# Mutating a minibinder against a bacterial hydrolase

The target is a bacterial hydrolase with this sequence: MDRKRVIYIDVDDTLIRTVGTTQIPMPASVDFVRRMHAAGHTLYCWSRGGGDYSRDVATSLGIADCFTGFLPKPDICLDDRGDKLLDYCDVILPSNAANH

The starting design is an 83-residue minibinder: NKKKEKKLKKLIKEHKLALKDMVEFYELALKNRGNSKLFKQNMKIIKKNIKPIEKMLKEVEKAGEDPELVKKVKKMIKEVKAQ

Co-folded model of the target and the binder:
């Protein structure tokens, strides 16, 4: 690993697929989290459901120790780049997690 | 009844995705069986979901869809219950 990255990992439809009340782990994303942590990257888990929810799901999946922190997703971003604040960020869909 | 048929098709698709995810998660758990703590944790997650998975399997099988997935899920359920 030549450089450490900071990676934010979503919960719903990323780490878990919810069918009714059942939360099914999404294995490619779980594996991605473990691989990125093992590679020395810094990981944060975040959700519209909040930081406590993020922690609870990661704990239930046995990957909480891979994360530096658990955050809500923001409602407001005060940022000079405006709506382009993620332009320098690689955005990966969960369906492509196995390819990284 | 087109609305009802579309809703059922969407539900079956959701069930197939969940079944595929669980089979792959089980395969990942097996790859990690050398790590006893991790394996036990992953098996606990899988066992917790067996009854919901059986329900989803029943609906996919009834629809006559994806017989290879059905076969894999049945094999997984048998193996997990034998643990």
């Amino acid at each position: 690993m030549d450089r450490k990255r900071v990676i934010y990992i979503d919960v719903d439809d990323t780490l878990i697929r919810t069918v009714g009340t059942t939360q099914i782990p999404m294995p490619a994303s779980v594996d991605f989290v473990r691989r990125m942590h093992a590679a020395g990257h810094t990981l944060y888990c975040w959700s519209r459901g909040g930081g406590d929810y993020s922690r609870d799901v990661a704990t239930s999946l046995g990957i909480a120790d891979c994360f530096t922190g658990f955050l809500p997703k923001p409602d407001i971003c005060l940022d000079d780049r405006g709506d382009k604040l993620l332009d320098y960020c690689d955005v990966i869909l969960p369906s492509n997690a196995a390819n990284h | 009844n087109k609305k009802k048929e579309k809703k059922l098709k969407k539900l079956i698709k959701e069930h197939k995705l969940a079944l595929k995810d669980m089979v792959e998660f089980y395969e990942l758990a097996l790859k990690n069986r050398g790590n006893s703590k991790l394996f036990k944790q992953n098996m606990k997650i899988i066992k917790k979901n067996i009854k919901p998975i059986e329900k989803m399997l029943k609906e996919v099988e009834k629809a006559g869809e994806d017989p290879e997935l059905v076969k894999k899920v049945k094999k997984m359920i048998k193996e997990v219950k034998a643990q």

Every structure and every effect on binding described here is a computer prediction, not a measurement.

## The helices facing target Arg17 to Pro27

Round 1 makes two mutations in the binder's second helix, N49T and M56V, and the pair is expected to hurt. Binder Asn49 rests against target Ile24, whereas Thr49 meets target Pro25. Binder Met56 reaches target Val19 and Thr22, but the shorter Val56 lies against Ile24 instead. The whole binder shifts, and its Asp21 loses touch with target Met26 and Pro27. Neither mutation can be blamed alone, and the starting sequence remains the working design.

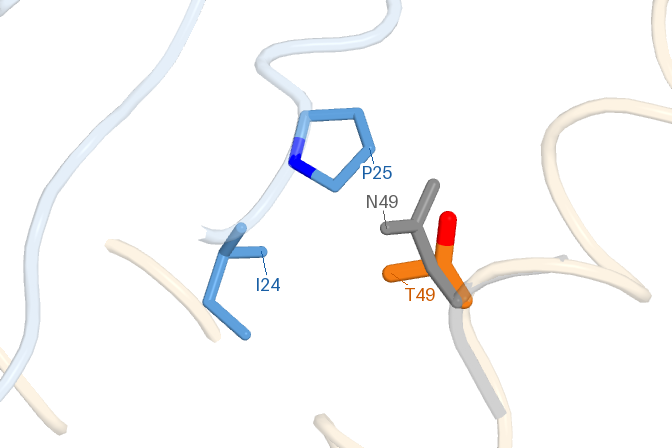
N49T near target Ile24 and Pro25, with the old binder overlaid on the new pose, the old side chain gray, the new one orange and target residues blue. Dashes in these pictures mark polar contacts in a single prediction; a bond that most other predictions lack is treated as absent in the text.

Round 2 pairs E24W with P52D, which is expected to hurt badly. Binder Glu24, in the first helix, lies against target Pro27, and binder Pro52, in the second, against target Thr22. With both replaced, the binder has no reliable placement on the target. The bulk of tryptophan or the new charge beside Thr22 could be responsible.

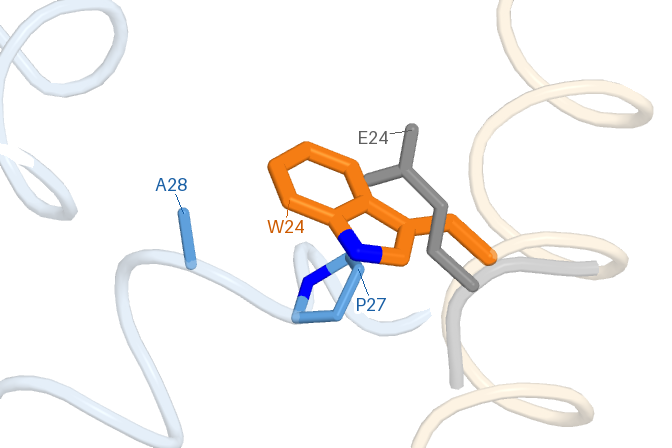
E24W beside target Pro27 and Ala28.

In round 3, D21E alone is expected to hurt a great deal. Asp21, in the binder's first helix, forms a salt bridge with target Arg17 and also touches target Met26 and Pro27. Glutamate keeps the bridge but loses the other two contacts, and binder Asn49 leaves target Ile24. Since the charge is unchanged, the extra methylene group probably spoils the fit.

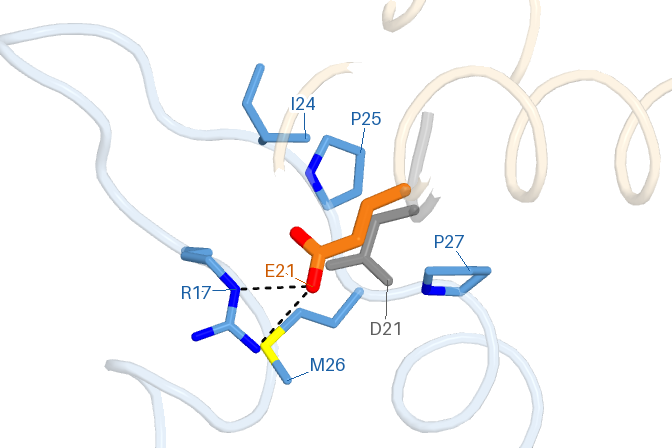
D21E with target Arg17 and the stretch from Ile24 to Pro27.

Round 4 introduces N49V, which is expected to help. Where binder Asn49 touches only target Ile24, valine touches both Thr22 and Ile24, and binder Ile53 now reaches Ile24 too. A branched, nonpolar side chain plausibly suits this strand better than an amide, which gives up favorable contact with water when buried. N49V joins the working design.

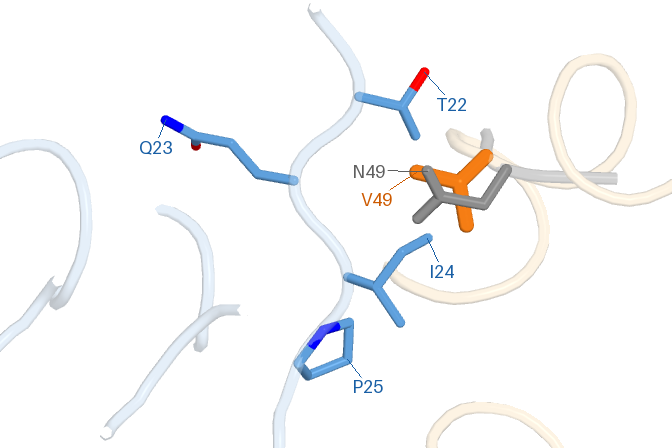
N49V against target Thr22, Gln23, Ile24 and Pro25.

Round 5 tries M56L, and this is expected to hurt severely. Binder Met56 spans target Val19 and Thr22, while leucine keeps only Val19. Binder Glu14 also loses its contact with Val19. Both side chains are hydrophobic, so shape is the likely issue: methionine is long and flexible, and branched leucine may lack the reach.

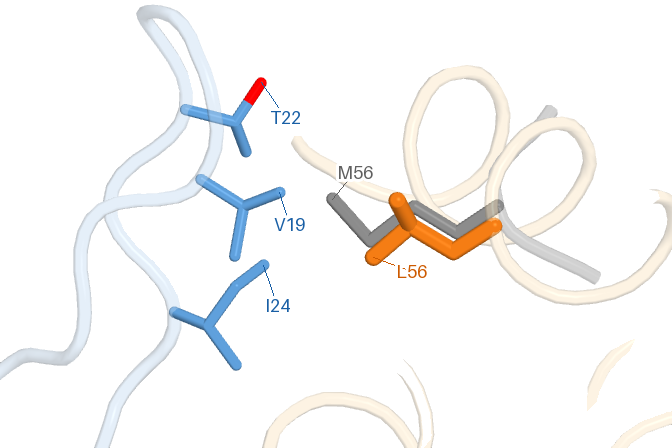
M56L near target Val19, Thr22 and Ile24.

Round 6 combines L28I and I45V, with little expected effect either way. In the binder's first helix, Leu28 rests on target Pro27, which Ile28 only grazes. In the second, Val45 retains the contacts of Ile45 with target Pro25 and Leu61. Binder Ala18 gains target Ile24 while binder Asp21 loses target Met26, so small gains and losses may cancel. Neither mutation is carried forward.

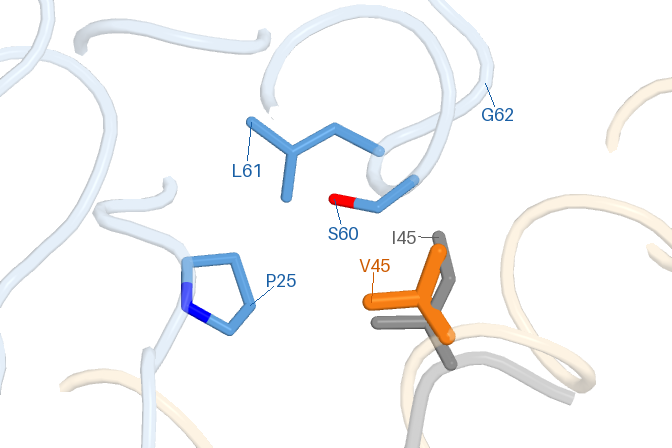
I45V among target Pro25, Ser60, Leu61 and Gly62.

## Around the salt bridge and target Ile24

The mutation in round 7 is D21V, and it is expected to hurt greatly. Valine has no charge with which to continue the salt bridge from binder Asp21 to target Arg17, and no dependable binding arrangement emerges. A nonpolar side chain is apparently a poor exchange for that bridge, even with target Met26 and Pro27 nearby.

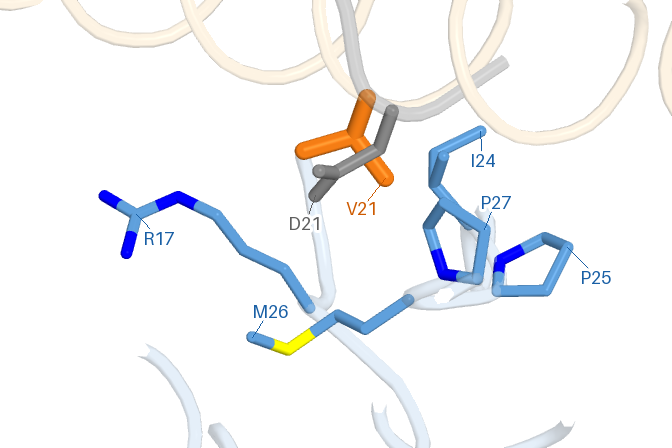
D21V near target Arg17, Met26 and Pro27.

Round 8 returns to D21E, now with Val49 in place, and again it is expected to hurt. Binder Glu21 keeps the bridge to target Arg17 and the contact with Pro27, but loses Met26. On the other helix, binder Val49 and Ile53 both come away from target Ile24. This suggests that making room for the longer acid disturbs packing well beyond its own site.

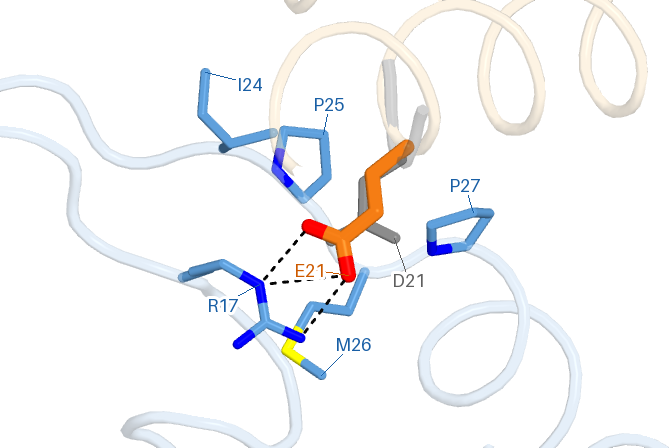
D21E with target Arg17, Ile24, Met26 and Pro27.

Round 9 changes the first helix with H15D and M22F, together expected to hurt considerably. Binder His15 only skims target Val19, while binder Met22 sits against target Ile24 and Pro25. The mutant cannot be placed with confidence. A rigid ring may not fit where methionine bends, although the new acid could also contribute.

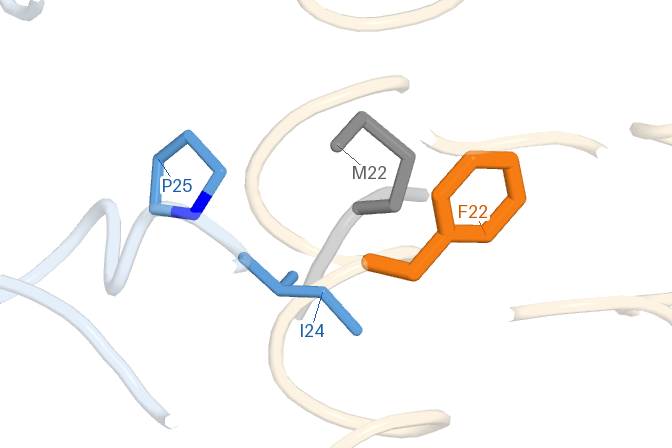
M22F facing target Ile24 and Pro25.

L38A and P52H, in round 10, are expected to hurt markedly. Binder position 38 hardly reaches target Arg34 as either leucine or alanine. His52 keeps proline's contact with target Thr22 and adds a hydrogen bond to it, and binder Asn42 gains another to Arg34. However, binder Val49 and Ile53 lose target Ile24, and binder Glu14 loses target Val19. The new hydrogen bonds seem not to repay the lost packing.

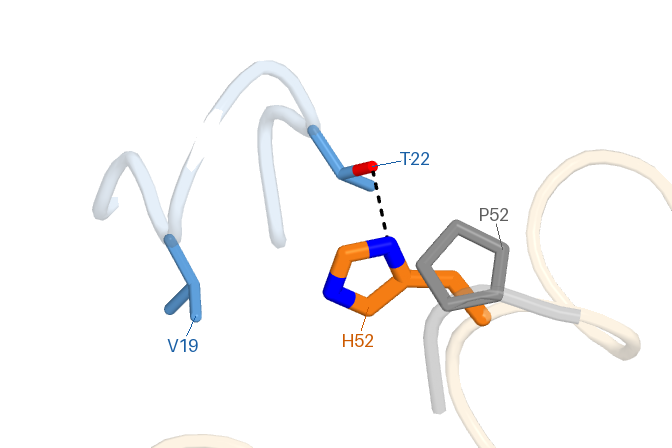
P52H beside target Val19 and Thr22.

Round 11 makes A18W in the first helix, a change expected to hurt badly. Binder Ala18 lies just within reach of target Arg17, Val19 and Ile24. With tryptophan there, no convincing complex is predicted. Light contact need not mean spare room, and alanine's small size probably lets this helix approach the target.

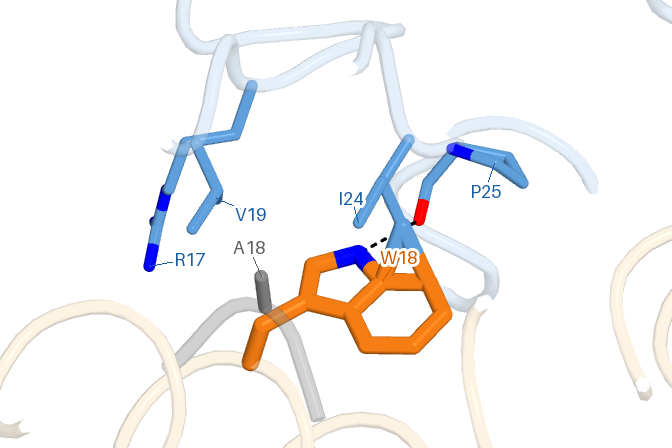
A18W among target Arg17, Val19, Ile24 and Pro25.

In round 12, D21N and M56G together are expected to hurt severely. Asparagine resembles binder Asp21 in shape but lacks the charge that pairs with target Arg17. Glycine removes the side chain covering target Val19 and Thr22, and it also tends to destabilize helices. The binder finds no reliable position, and the two effects cannot be separated.

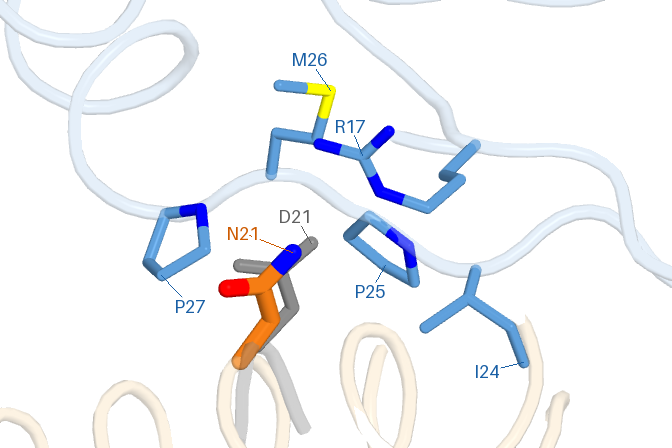
D21N near target Arg17, Met26 and Pro27.

Round 13 brings M22Y and L38V, and the combination is expected to hurt a great deal. Binder Met22 contacts target Ile24 and Pro25, whereas Tyr22 merely brushes Ile24. Binder position 38 stays at the fringe of target Arg34. As in round 9, an aromatic ring may be ill suited to position 22, but neither round tests it alone. The working design still carries only N49V.

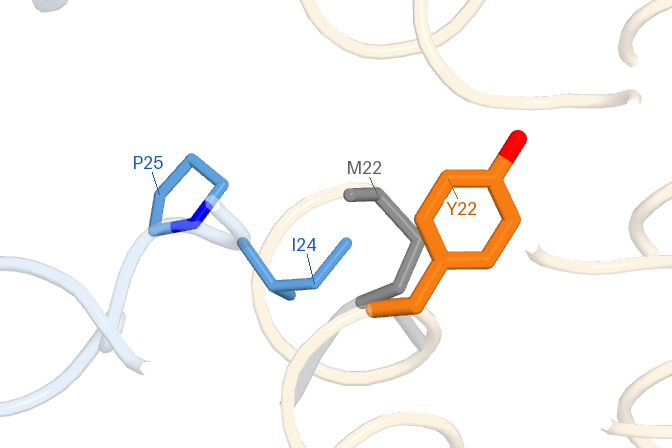
M22Y beside target Ile24 and Pro25.

## The flanks near target Gly62 and Val19

Round 14 places Q41V and I45V in the second helix, and the pair is expected to help. Binder Gln41 only grazes target Arg34 and Gly62, while Val41 settles against Gly62. Val45 holds target Pro25 and Leu61, as isoleucine does. Binder Ala18 also gains target Ile24, and binder Phe25 gains target Val30. A compact side chain may fit well against glycine's exposed backbone. The neutral result of round 6, which includes I45V, hints that Val41 matters, but neither mutation is isolated. Both enter the working design.

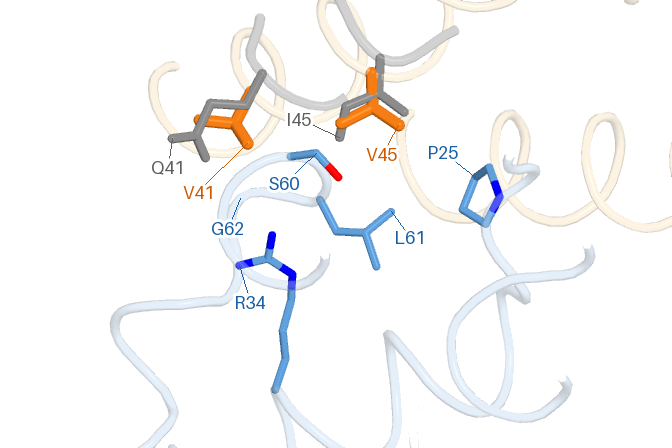
I45V and Q41V with target Pro25, Arg34, Ser60, Leu61 and Gly62.

Round 15 combines H15E and I53V, which are expected to help. Binder Glu15, like histidine, scarcely reaches target Val19. Binder Val53 has less contact with target Ile24 than Ile53 does, but binder Met56 now reaches that residue. The smaller valine may make room for methionine, though the contacts do not clearly explain the gain or show which mutation supplies it. The working design takes both.

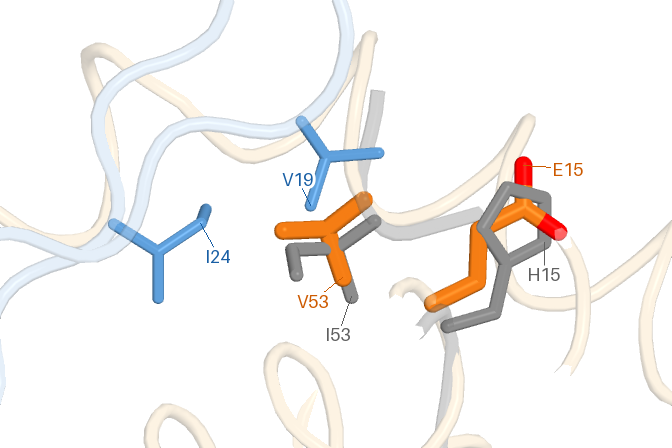
I53V and H15E near target Val19 and Ile24.

E15K and V49A follow in round 16 and are expected to hurt greatly. Lys15 makes fuller contact with target Val19, but Ala49 hardly reaches target Thr22 and Ile24, both covered by valine. Binder Phe25, Val41 and Val45 also lose target Val30, Gly62 and Leu61, respectively. Alanine is probably too small to support this packing, although the charge reversal at position 15 may share the blame.

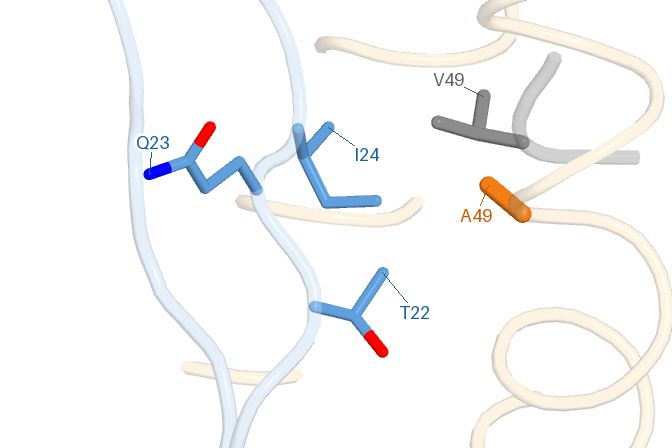
V49A facing target Thr22, Gln23 and Ile24.

Round 17 tries E15L with P52I, a pairing expected to hurt badly. Binder Leu15 makes no consistent target contact, while Ile52 adds target Val19 to proline's contact with Thr22. Binder Asp21 and Leu38 gain target Ile24 and Gly62, respectively. Yet binder Ala18 and Met22 both lose Ile24, and Met22 also loses target Pro25. Extra contact at the edge may come at the center's expense.

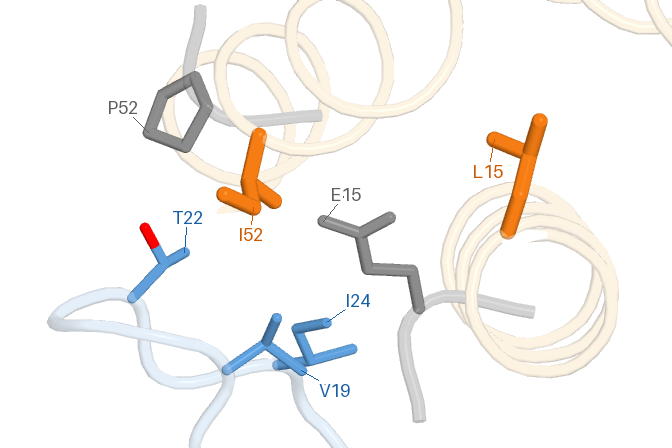
P52I and E15L with target Val19, Thr22 and Ile24.

In round 18, V41Y is expected to hurt severely. Binder Val41 touches only target Gly62. Tyrosine lies against target Ser60, Leu61 and Gly62 and hydrogen-bonds to the backbone of Thr59 and Ser60, while binder Phe25 loses target Val30. The local contacts do not explain so large a setback, though the ring may prop the binder away from its best fit. Val41 stays.

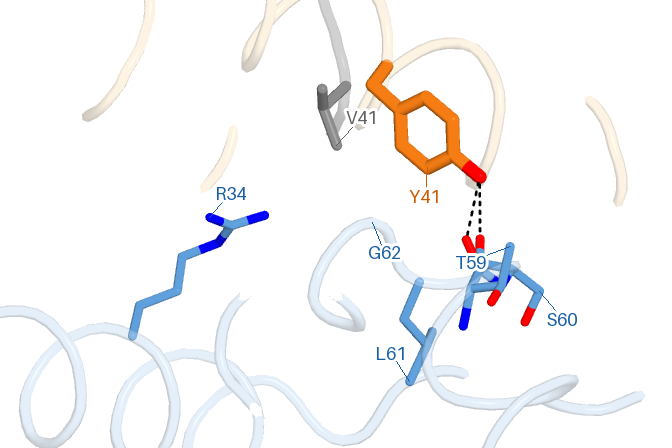
V41Y near target Arg34 and the stretch from Thr59 to Gly62.

## The interface as a whole

The best design is the working design from round 15. It carries H15E, Q41V, I45V, N49V and I53V, has a confidently modelled interface, and is predicted to bind far better than the start.

Its sequence is: NKKKEKKLKKLIKEEKLALKDMVEFYELALKNRGNSKLFKVNMKVIKKVIKPVEKMLKEVEKAGEDPELVKKVKKMIKEVKAQ

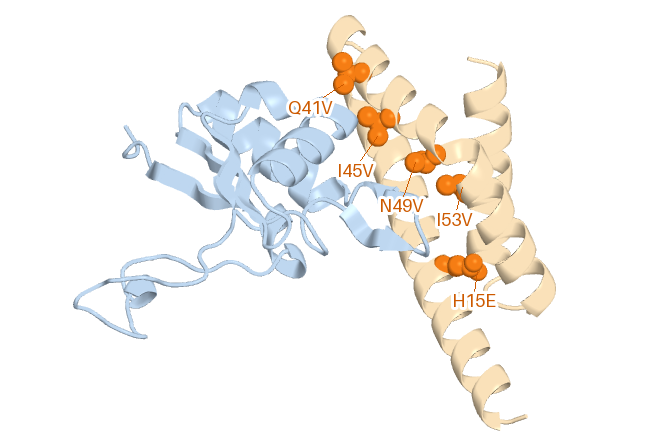
The whole final complex, with the target pale blue, the binder pale orange and side chains that differ from the start as orange spheres.

On the binder's first helix, the predictions favor aspartate at position 21, with both the charge and the length to suit target Arg17. They favor a small residue at 18 and, less certainly, flexible methionine at 22, both against target Ile24. Binder Phe25 covers target Pro25, Pro27 and Val30, although no alternative is tested there.

On the second helix, they favor compact nonpolar side chains: valine at 49 against target Thr22 and Ile24, valine at 41 against Gly62, and valine or isoleucine at 45 against Pro25 and Leu61. Binder Met56 supplies the reach to span target Val19, Thr22 and Ile24. Binder Pro52 appears worth keeping, though it is only ever replaced alongside another mutation.

The predictions argue against lengthening or neutralizing binder Asp21, shortening Met56, and placing large rings at 18, 41 and probably 22. Above all, they disfavor trading the packing along target Ile24, Pro25 and Val30 for extra hydrogen bonds or contacts at the edges.